A phenylalanine in one loop of the target marked the site, with several side chains of the starting nanobody gathered around its ring. The target was a DUF4429 domain-containing protein from Ignavibacteriota, possibly a single domain of it.

Target: MLYSIPFSFPETYGGLAETDGIARFDGEHLTLEFQVRDSVFGVVKSEVKEITLPVEEIATVHYKRGRFSGRLSIRSHKIVQEIPVQKGGEFILSFKRRHRDEGEEFASILQLRVSEAKLRRLEGE

Starting nanobody: QVQLVESGGGLVQAGGSLRLSCAASGFTNNNYLVAWYRQAPGKEREWVAAILWATGTTKYADSVKGRFTISRDNAKNTVYLQMNSLKPEDTAVYYCYVLASNHYWGQGTQVTVSA

Predicted complex (target, then binder):
Amino acid sequence: MLYSIPFSFPETYGGLAETDGIARFDGEHLTLEFQVRDSVFGVVKSEVKEITLPVEEIATVHYKRGRFSGRLSIRSHKIVQEIPVQKGGEFILSFKRRHRDEGEEFASILQLRVSEAKLRRLEGE
Amino acid sequence: QVQLVESGGGLVQAGGSLRLSCAASGFTNNNYLVAWYRQAPGKEREWVAAILWATGTTKYADSVKGRFTISRDNAKNTVYLQMNSLKPEDTAVYYCYVLASNHYWGQGTQVTVSA
């Protein structure tokens, strides 16, 4: 039971660079694997970064289906320093138009597991 | 460990000039891009000039073409931004950015252009 979807971080570098990544969810951990690529000269790219968040570290999940993209907003309990842009502890994964349905499914599964983890903390903690 | 330190910011009258410096340490090769970004209060960060370290190839945002020049000094591991004909709308915090095997931001230097 592994869900994966291509993503980027929306407009992080003002057109100088772009991200290229894969989001994965195994029911317990959200994994973001991404690389930053130079869009100006087309020559330089970073190494691939990998960030893993357990569902217990995720506070909210919200999906917005747009005309040209799907956007998955995630707020973590703690700032994730490796993520390029966060506003108030919230970051956004952008999915291309052709992946909007997959994005909705990914978001629904993630939201369910985050909600279940919250319930376990309240009941057993 | 890569570190970026910006300097050269300050207060200057419109029409004046400033030279910003970005001193970089901890790089192991020359395969990287250096850019200057700026962020005015209430606005998003925008790049204004970029240079490929290995070749010296440059590119500029339209808003600064003809006024700003990015350059490098290999001996000092330093990138410069020469800013001429400064305008009040150039007022911002200027950030050095490096894309290499990893990516890095400087802490920024304030430039204020008074009328």

The structures were computed, as was every reported rise, fall or tie in binding; none was measured. Numbering runs sequentially along each chain, without an antibody scheme.

The phenylalanine, target Phe41, lay against binder Leu33 in CDR1 and against CDR2. Target Tyr13 and Leu16 met the nanobody's framework and CDR3, while another part of CDR3 paired backbone to backbone with target Ser46 and Glu47. Each mutant was built on and compared with the best design so far, called the reference. All swaps were in the binder.

## Mutant 1

The swap p.Ile51Phe changed a CDR2 residue that only grazed target Phe41. The variant brought no predicted gain and no loss, and the starting design stayed the reference. The new ring was just as marginal to the interface, which probably explained the tie.

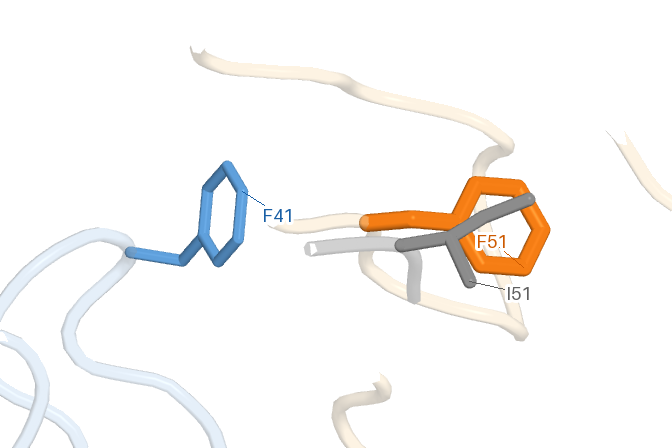
Close-up of p.Ile51Phe near target Phe41, with the old side chain gray, the new one orange and target residues blue. In every panel, a dashed line is a polar contact in that particular model; the text goes by what most predictions agree on, which may be fewer bonds.

## Mutant 2

Both p.Ala50Gln and p.Thr58Gly fell in CDR2, where Ala50 rested against target Phe41 and Thr58 hardly reached it. Predicted binding went down sharply, and no reliable complex emerged. A long polar glutamine may have crowded the ring, or glycine may have loosened the backbone; the two effects could not be separated.

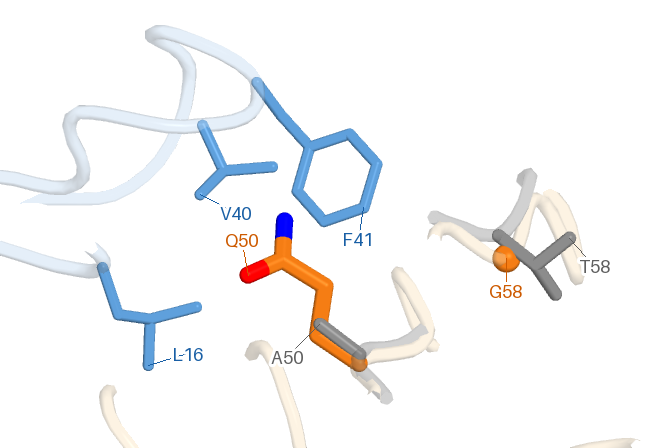
The swaps p.Ala50Gln and p.Thr58Gly laid onto the reference pose, with target Leu16, Val40 and Phe41.

## Mutant 3

In CDR3, p.Leu99Arg replaced a leucine nestled against target Val36, Asp38 and Val44. The direction of predicted binding was steeply downward, with no trustworthy pose. Although Asp38 offered a possible charge partner, arginine probably lost more by bringing a long, charged side chain up against the valines. This lone swap pointed to a preference for nonpolar packing here.

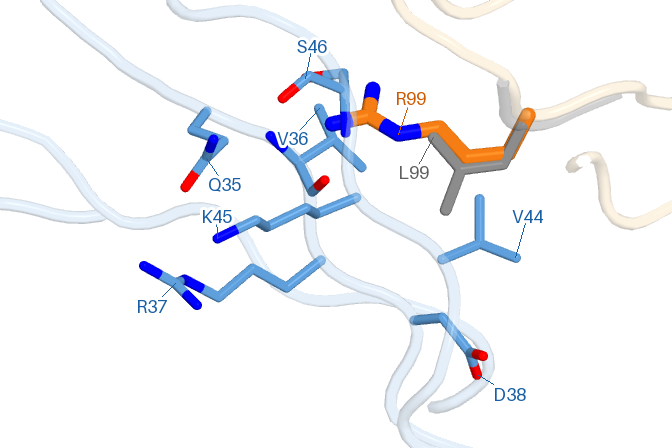
The swap p.Leu99Arg laid onto the reference pose, with target Val36, Arg37, Asp38 and Val44.

## Mutant 4

This mutant combined p.Ala35Lys in CDR1, where alanine touched target Leu16, with p.Leu52Ser in CDR2, where leucine lay on target Phe41. Carrying both, the binder was heavily impaired in predicted binding and could not be placed with confidence. Lysine brought charge toward a greasy surface and serine offered less cover for the ring, so either could have been responsible.

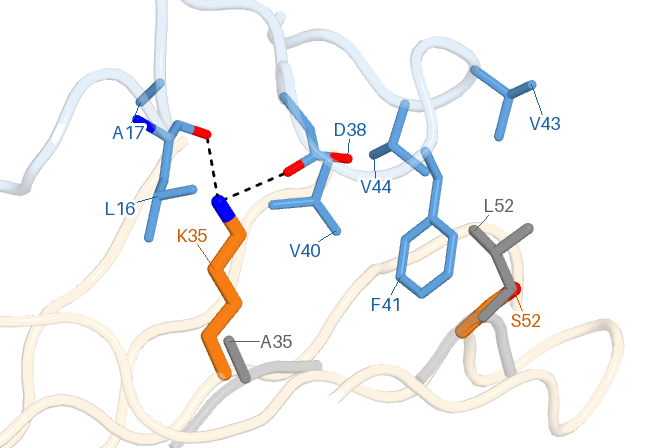
Close-up of p.Ala35Lys and p.Leu52Ser, with target Leu16, Asp38, Phe41 and Val43.

## Mutant 5

The swaps were p.Asn31Phe in CDR1 and p.Ala100Gln in CDR3. Asn31 brushed target Val43 and Val44, and Ala100 made a backbone hydrogen bond with target Ser46. Modelled affinity worsened greatly, and the pose became uncertain. Glutamine retains the backbone groups needed for that bond, so the old contacts offered no clear explanation.

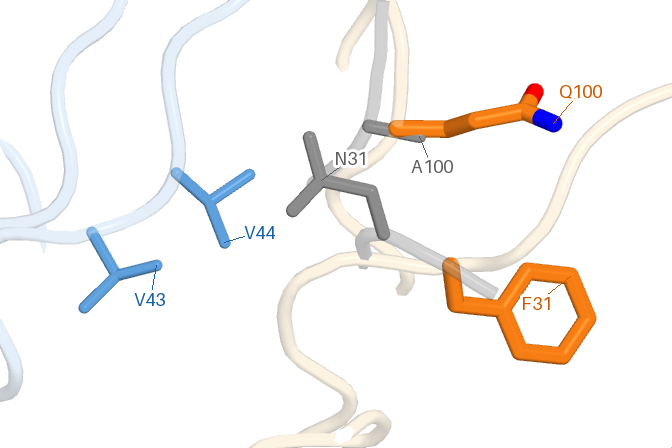
The swaps p.Ala100Gln and p.Asn31Phe laid onto the reference pose, with target Val43 and Val44.

## Mutant 6

Here p.Leu33Asp in CDR1 joined p.Tyr97Asn, p.Ala100Leu and p.Asn102Ser in CDR3. Leu33 had contacted target Asp38 and Phe41, and Tyr97 target Tyr13 and Leu16. The Ala100 backbone had bonded to target Ser46, and Asn102 to target Lys49.

The variant was dropped, as it was predicted to bind far worse and had no dependable pose. Placing an acid beside Asp38 and removing the ring at 97 were both plausible costs, though neither was isolated.

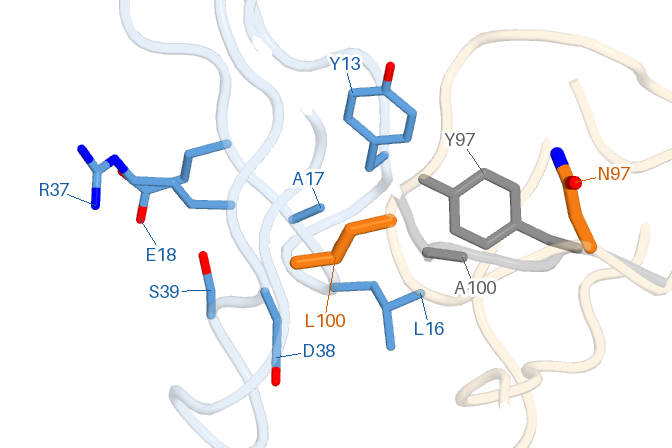
The swaps p.Ala100Leu and p.Tyr97Asn laid onto the reference pose, with target Tyr13, Leu16, Arg37 and Asp38.

## Mutant 7

The swap p.Thr57Arg altered a CDR2 contact with target Phe41, and p.His103Val removed a CDR3 histidine that lay against target Tyr13 and hydrogen-bonded to it. Predicted binding went up, and this mutant became the reference.

Arg57 still rested on Phe41. Val103 gave up the hydrogen bond but touched both Tyr13 and target Val36, while binder Ala35 lost contact with target Leu16. Compact nonpolar packing at 103 may have helped, as may arginine's longer reach along the ring.

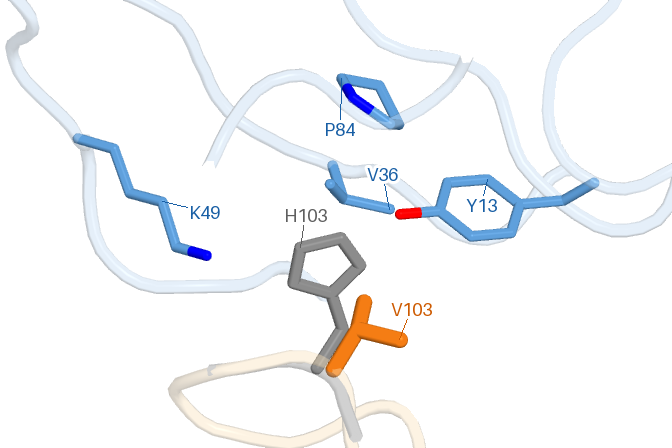
Close-up of p.His103Val, with target Tyr13, Val36, Lys49 and Pro84.

## Mutant 8

Next came p.Leu33Asn and p.Val103Tyr, replacing the leucine against target Asp38 and Phe41 and the valine against target Tyr13 and Val36. The computed direction of binding was strongly downward, so the reference stood.

Asn33 hydrogen-bonded to Asp38 and kept Phe41. Tyr103 left Tyr13, contacting target Val36, Ser46 and Pro84 and bonding to the target Glu82 backbone. Binder Leu99 picked up target Arg37, but binder Tyr97 lost target Leu16. The new hydrogen bonds apparently did not make up for disturbed packing around Tyr13 and Leu16.

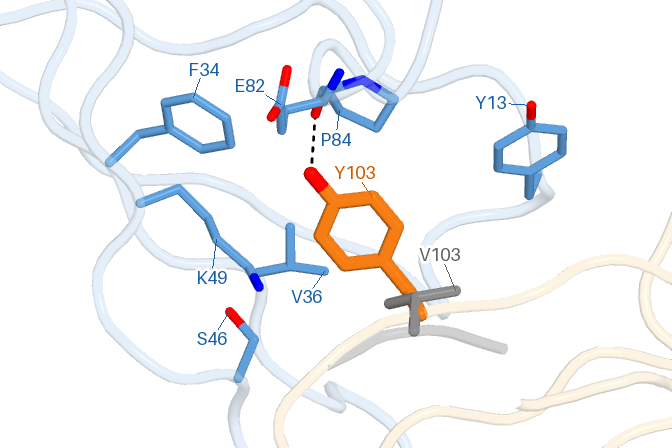
Close-up of p.Val103Tyr, with target Tyr13, Val36, Ser46, Glu82 and Pro84.

## Mutant 9

This mutant carried p.Leu33Met, p.Leu99Phe, p.Asn102Gly and p.Val103Leu. On the target, Leu33 had met Asp38 and Phe41; Leu99, Val36, Asp38, Val44 and Ser46; Asn102, Lys49; and Val103, Tyr13 and Val36. Relative to the reference, the binder was severely impaired in predicted binding and lacked a credible pose. The hydrophobic positions stayed hydrophobic, so altered shape or the missing hydrogen-bonding group at 102 may have mattered.

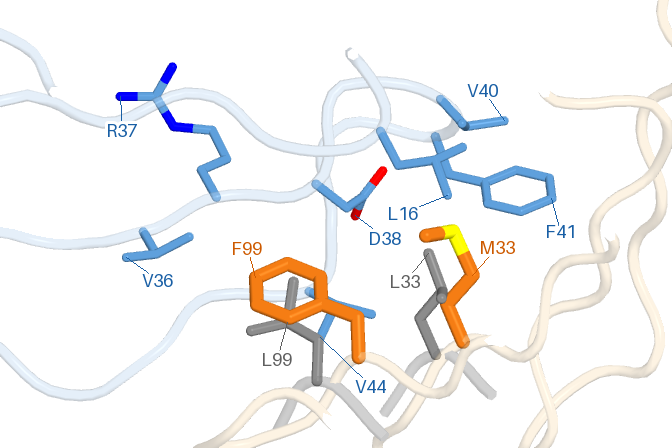
Close-up of p.Leu99Phe and p.Leu33Met, with target Val36, Asp38, Phe41 and Val44.

## Mutant 10

CDR2 received p.Leu52Gly, p.Arg57Tyr and p.Thr58Val, and CDR3 received p.Ser101Val. Leu52 had covered target Phe41 and Val43, Arg57 had leaned on Phe41, and Thr58 had skimmed it. Ser101 had touched target Glu47 and paired with its backbone.

Predicted affinity worsened by a wide margin, leaving no convincing complex. As in mutant 4, removing Leu52 may have uncovered Phe41, but again other swaps came with it.

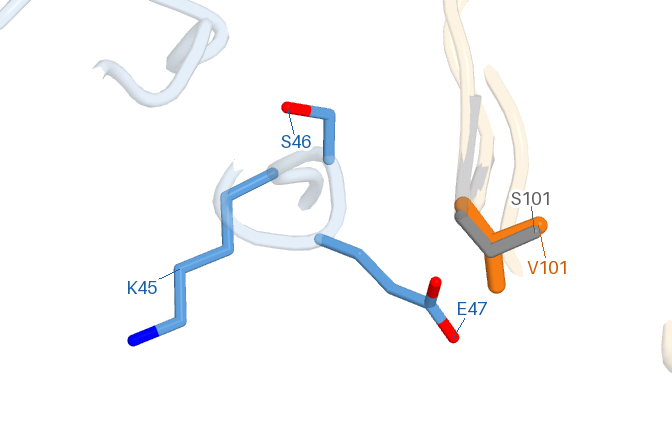
Close-up of p.Ser101Val, with target Lys45, Ser46 and Glu47.

## Mutant 11

The single swap p.Asn102Asp changed the CDR3 residue that hydrogen-bonded to target Lys49. The variant was a keeper, predicted to bind better, and became the reference. Asp102 formed a salt bridge with the same lysine. Aspartate has nearly the shape of asparagine, so it probably added charge attraction without demanding a new geometry.

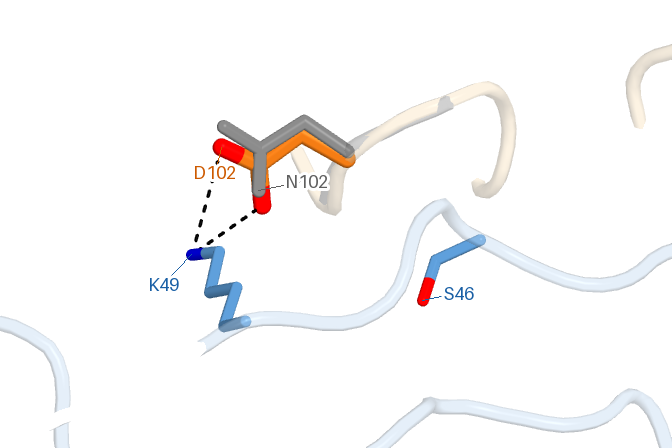
Close-up of p.Asn102Asp, with target Ser46 and Lys49.

## Mutant 12

In CDR1, p.Tyr32Val was paired with p.Leu33Asn. Tyr32 had only glancing contact with target Val44, while Leu33 sat against target Asp38 and Phe41. Modelled binding went up, and both swaps entered the reference.

Val32 remained peripheral. Asn33 hydrogen-bonded to Asp38 and touched Phe41 and Val44, although binder Tyr37 stopped packing against target Tyr13. Asn33 had also appeared in mutant 8, so the large loss there probably came from Tyr103 or from that combination. The gain here could not be assigned to either swap.

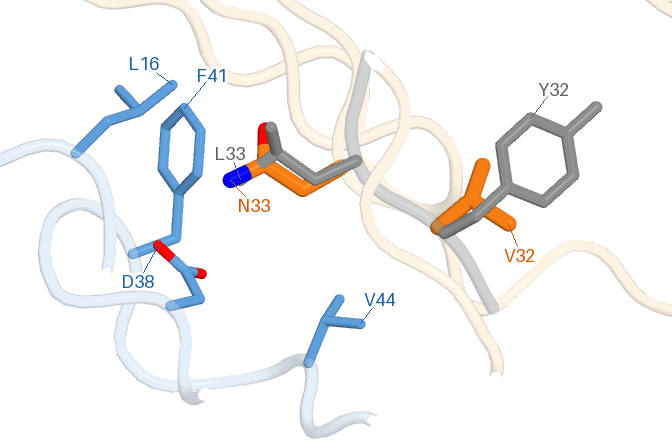
Close-up of p.Leu33Asn and p.Tyr32Val, with target Leu16, Asp38, Phe41 and Val44.

## Mutant 13

The swaps p.Thr28Lys in CDR1 and p.Thr55Ser in CDR2 replaced threonines with no persistent target contact. Predicted binding moved in neither direction to any real extent, and the reference was retained. The new residues also stayed clear of the target, presumably leaving the interface indifferent to them.

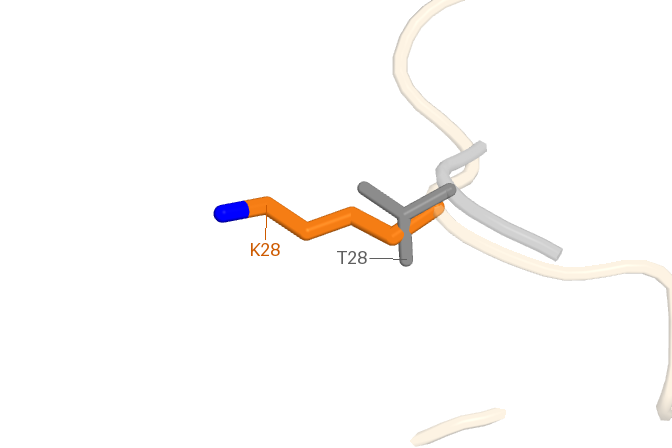
Close-up of p.Thr28Lys, with no target residue near enough to be drawn.

## Mutant 14

This set comprised p.Asn31Asp, p.Tyr97Gln, p.Ser101Ala and p.Asp102Glu. On the target, Asn31 had grazed Val43 and Val44, Tyr97 had pressed on Tyr13 and Leu16, Ser101 had paired with Glu47, and Asp102 had bridged to Lys49.

With these swaps, the binder was greatly impaired in computed binding, and its placement was unreliable. Glutamate kept the charge but lengthened the side chain, while glutamine removed an aromatic surface. The latter echoed mutant 6, without proving that position 97 was the cause.

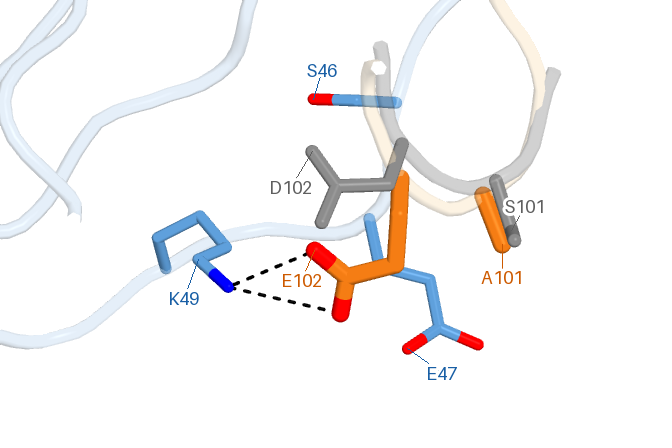
Close-up of p.Ser101Ala and p.Asp102Glu, with target Ser46, Glu47 and Lys49.

## Mutant 15

Within CDR3, p.Leu99Phe replaced the leucine against target Val36, Asp38, Val44 and Ser46, and p.Asp102Gly replaced the partner of target Lys49. Expected affinity worsened substantially, with no secure pose. Glycine cannot form the salt bridge, and a rigid ring may have fitted poorly in leucine's place. Mutant 9 had also combined Phe99 with Gly102, so their effects remained entangled.

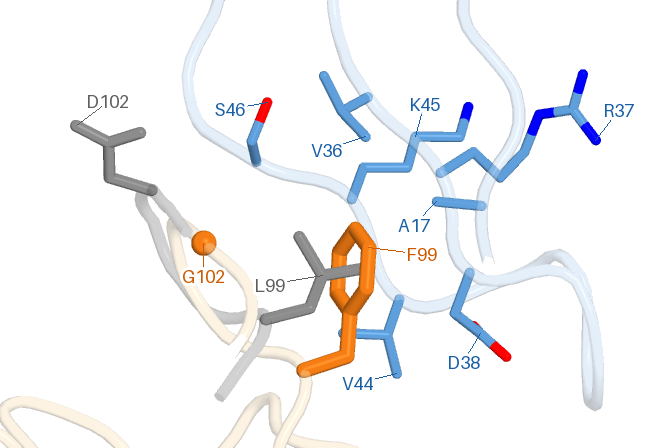
Close-up of p.Leu99Phe and p.Asp102Gly, with target Val36, Asp38, Val44 and Ser46.

## Mutant 16

The swaps p.Thr28Lys and p.Thr55Ser returned at positions away from the target, alongside p.Asn33Leu and p.Tyr97Phe. Asn33 had bonded to target Asp38 and touched target Phe41 and Val44; Tyr97 had contacted target Tyr13 and Leu16. This variant was kept as the new reference, being predicted to bind better.

The restored Leu33 reached Leu16 as well as Asp38, Phe41 and Val44, and Phe97 kept the tyrosine's partners. In the binder's framework, Tyr37 regained its packing on Tyr13, and Trp47 picked up target Val40. Given the tie in mutant 13, the gain probably arose at 33, 97 or both, perhaps through a more continuous nonpolar surface around Leu16.

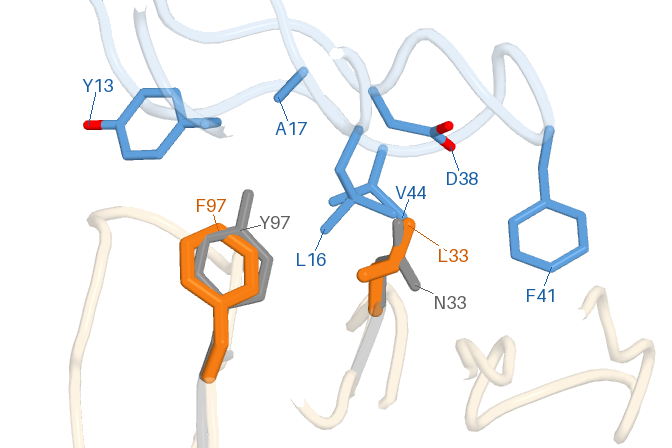
Close-up of p.Asn33Leu and p.Tyr97Phe, with target Tyr13, Leu16, Asp38, Phe41 and Val44.

## Mutant 17

This mutant carried p.Leu33Ile, p.Ala50Ile, p.Phe97Leu and p.Val103Trp. On the target, Leu33 had spanned Leu16, Asp38, Phe41 and Val44; Ala50 had touched Phe41; Phe97, Tyr13 and Leu16; and Val103, Tyr13 and Val36. Predicted binding went down markedly, and the reference held.

Ile33 and Leu97 both lost Leu16, while Ile50 extended to Leu16 and target Val40. Trp103 kept valine's partners, hydrogen-bonded to Tyr13 and reached target Ser46, Lys49 and Pro84. Meanwhile, binder Trp47 lost Val40, binder Lys59 lost Phe41, and binder Leu99 lost Val36. The larger side chains seemed to win contacts at the expense of the established fit.

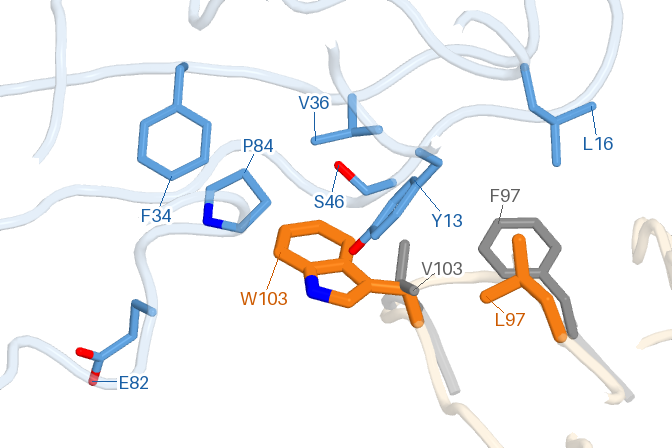
Close-up of p.Val103Trp and p.Phe97Leu, with target Tyr13, Leu16, Val36 and Pro84.

## What the predictions favored

Mutant 16 was the best design overall, with a confidently modelled interface and far better predicted binding than the start. It carried p.Thr28Lys, p.Tyr32Val, p.Thr55Ser, p.Thr57Arg, p.Tyr97Phe, p.Asn102Asp and p.His103Val, with position 33 back at leucine.

Final nanobody: QVQLVESGGGLVQAGGSLRLSCAASGFKNNNVLVAWYRQAPGKEREWVAAILWASGRTKYADSVKGRFTISRDNAKNTVYLQMNSLKPEDTAVYYCFVLASDVYWGQGTQVTVSA

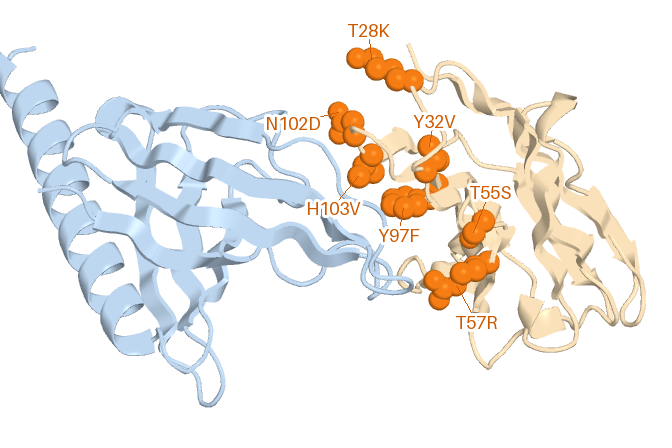
The whole final complex, with the target pale blue, the binder pale orange and side chains that differ from the start as orange spheres.

The predictions favored close, largely nonpolar packing around target Phe41, supplied by binder Leu33, a small Ala50, Leu52, and the long side chains of Arg57 and Lys59. Position 33 also accommodated asparagine as a partner for target Asp38. Around target Tyr13 and Leu16, the favored designs used an aromatic ring at binder position 97, supported by framework Tyr37, Trp47 and Trp105, with a compact valine at 103 spanning target Tyr13 and Val36.

The clearest evidence came from single swaps in the binder. Leucine was strongly preferred to arginine at 99, against target Val36 and Val44, and aspartate to asparagine at 102, opposite target Lys49. Next to that salt bridge, binder Ser101 maintained the backbone pairing with target Glu47.

The predictions argued against arginine at 99 and, less directly because the swaps came in groups, against shrinking 52, enlarging 50, losing the ring at 97, glycine at 102 and bulky aromatics at 103. Extra contacts were not enough when the existing packing around target Tyr13, Leu16 and Phe41 was disturbed.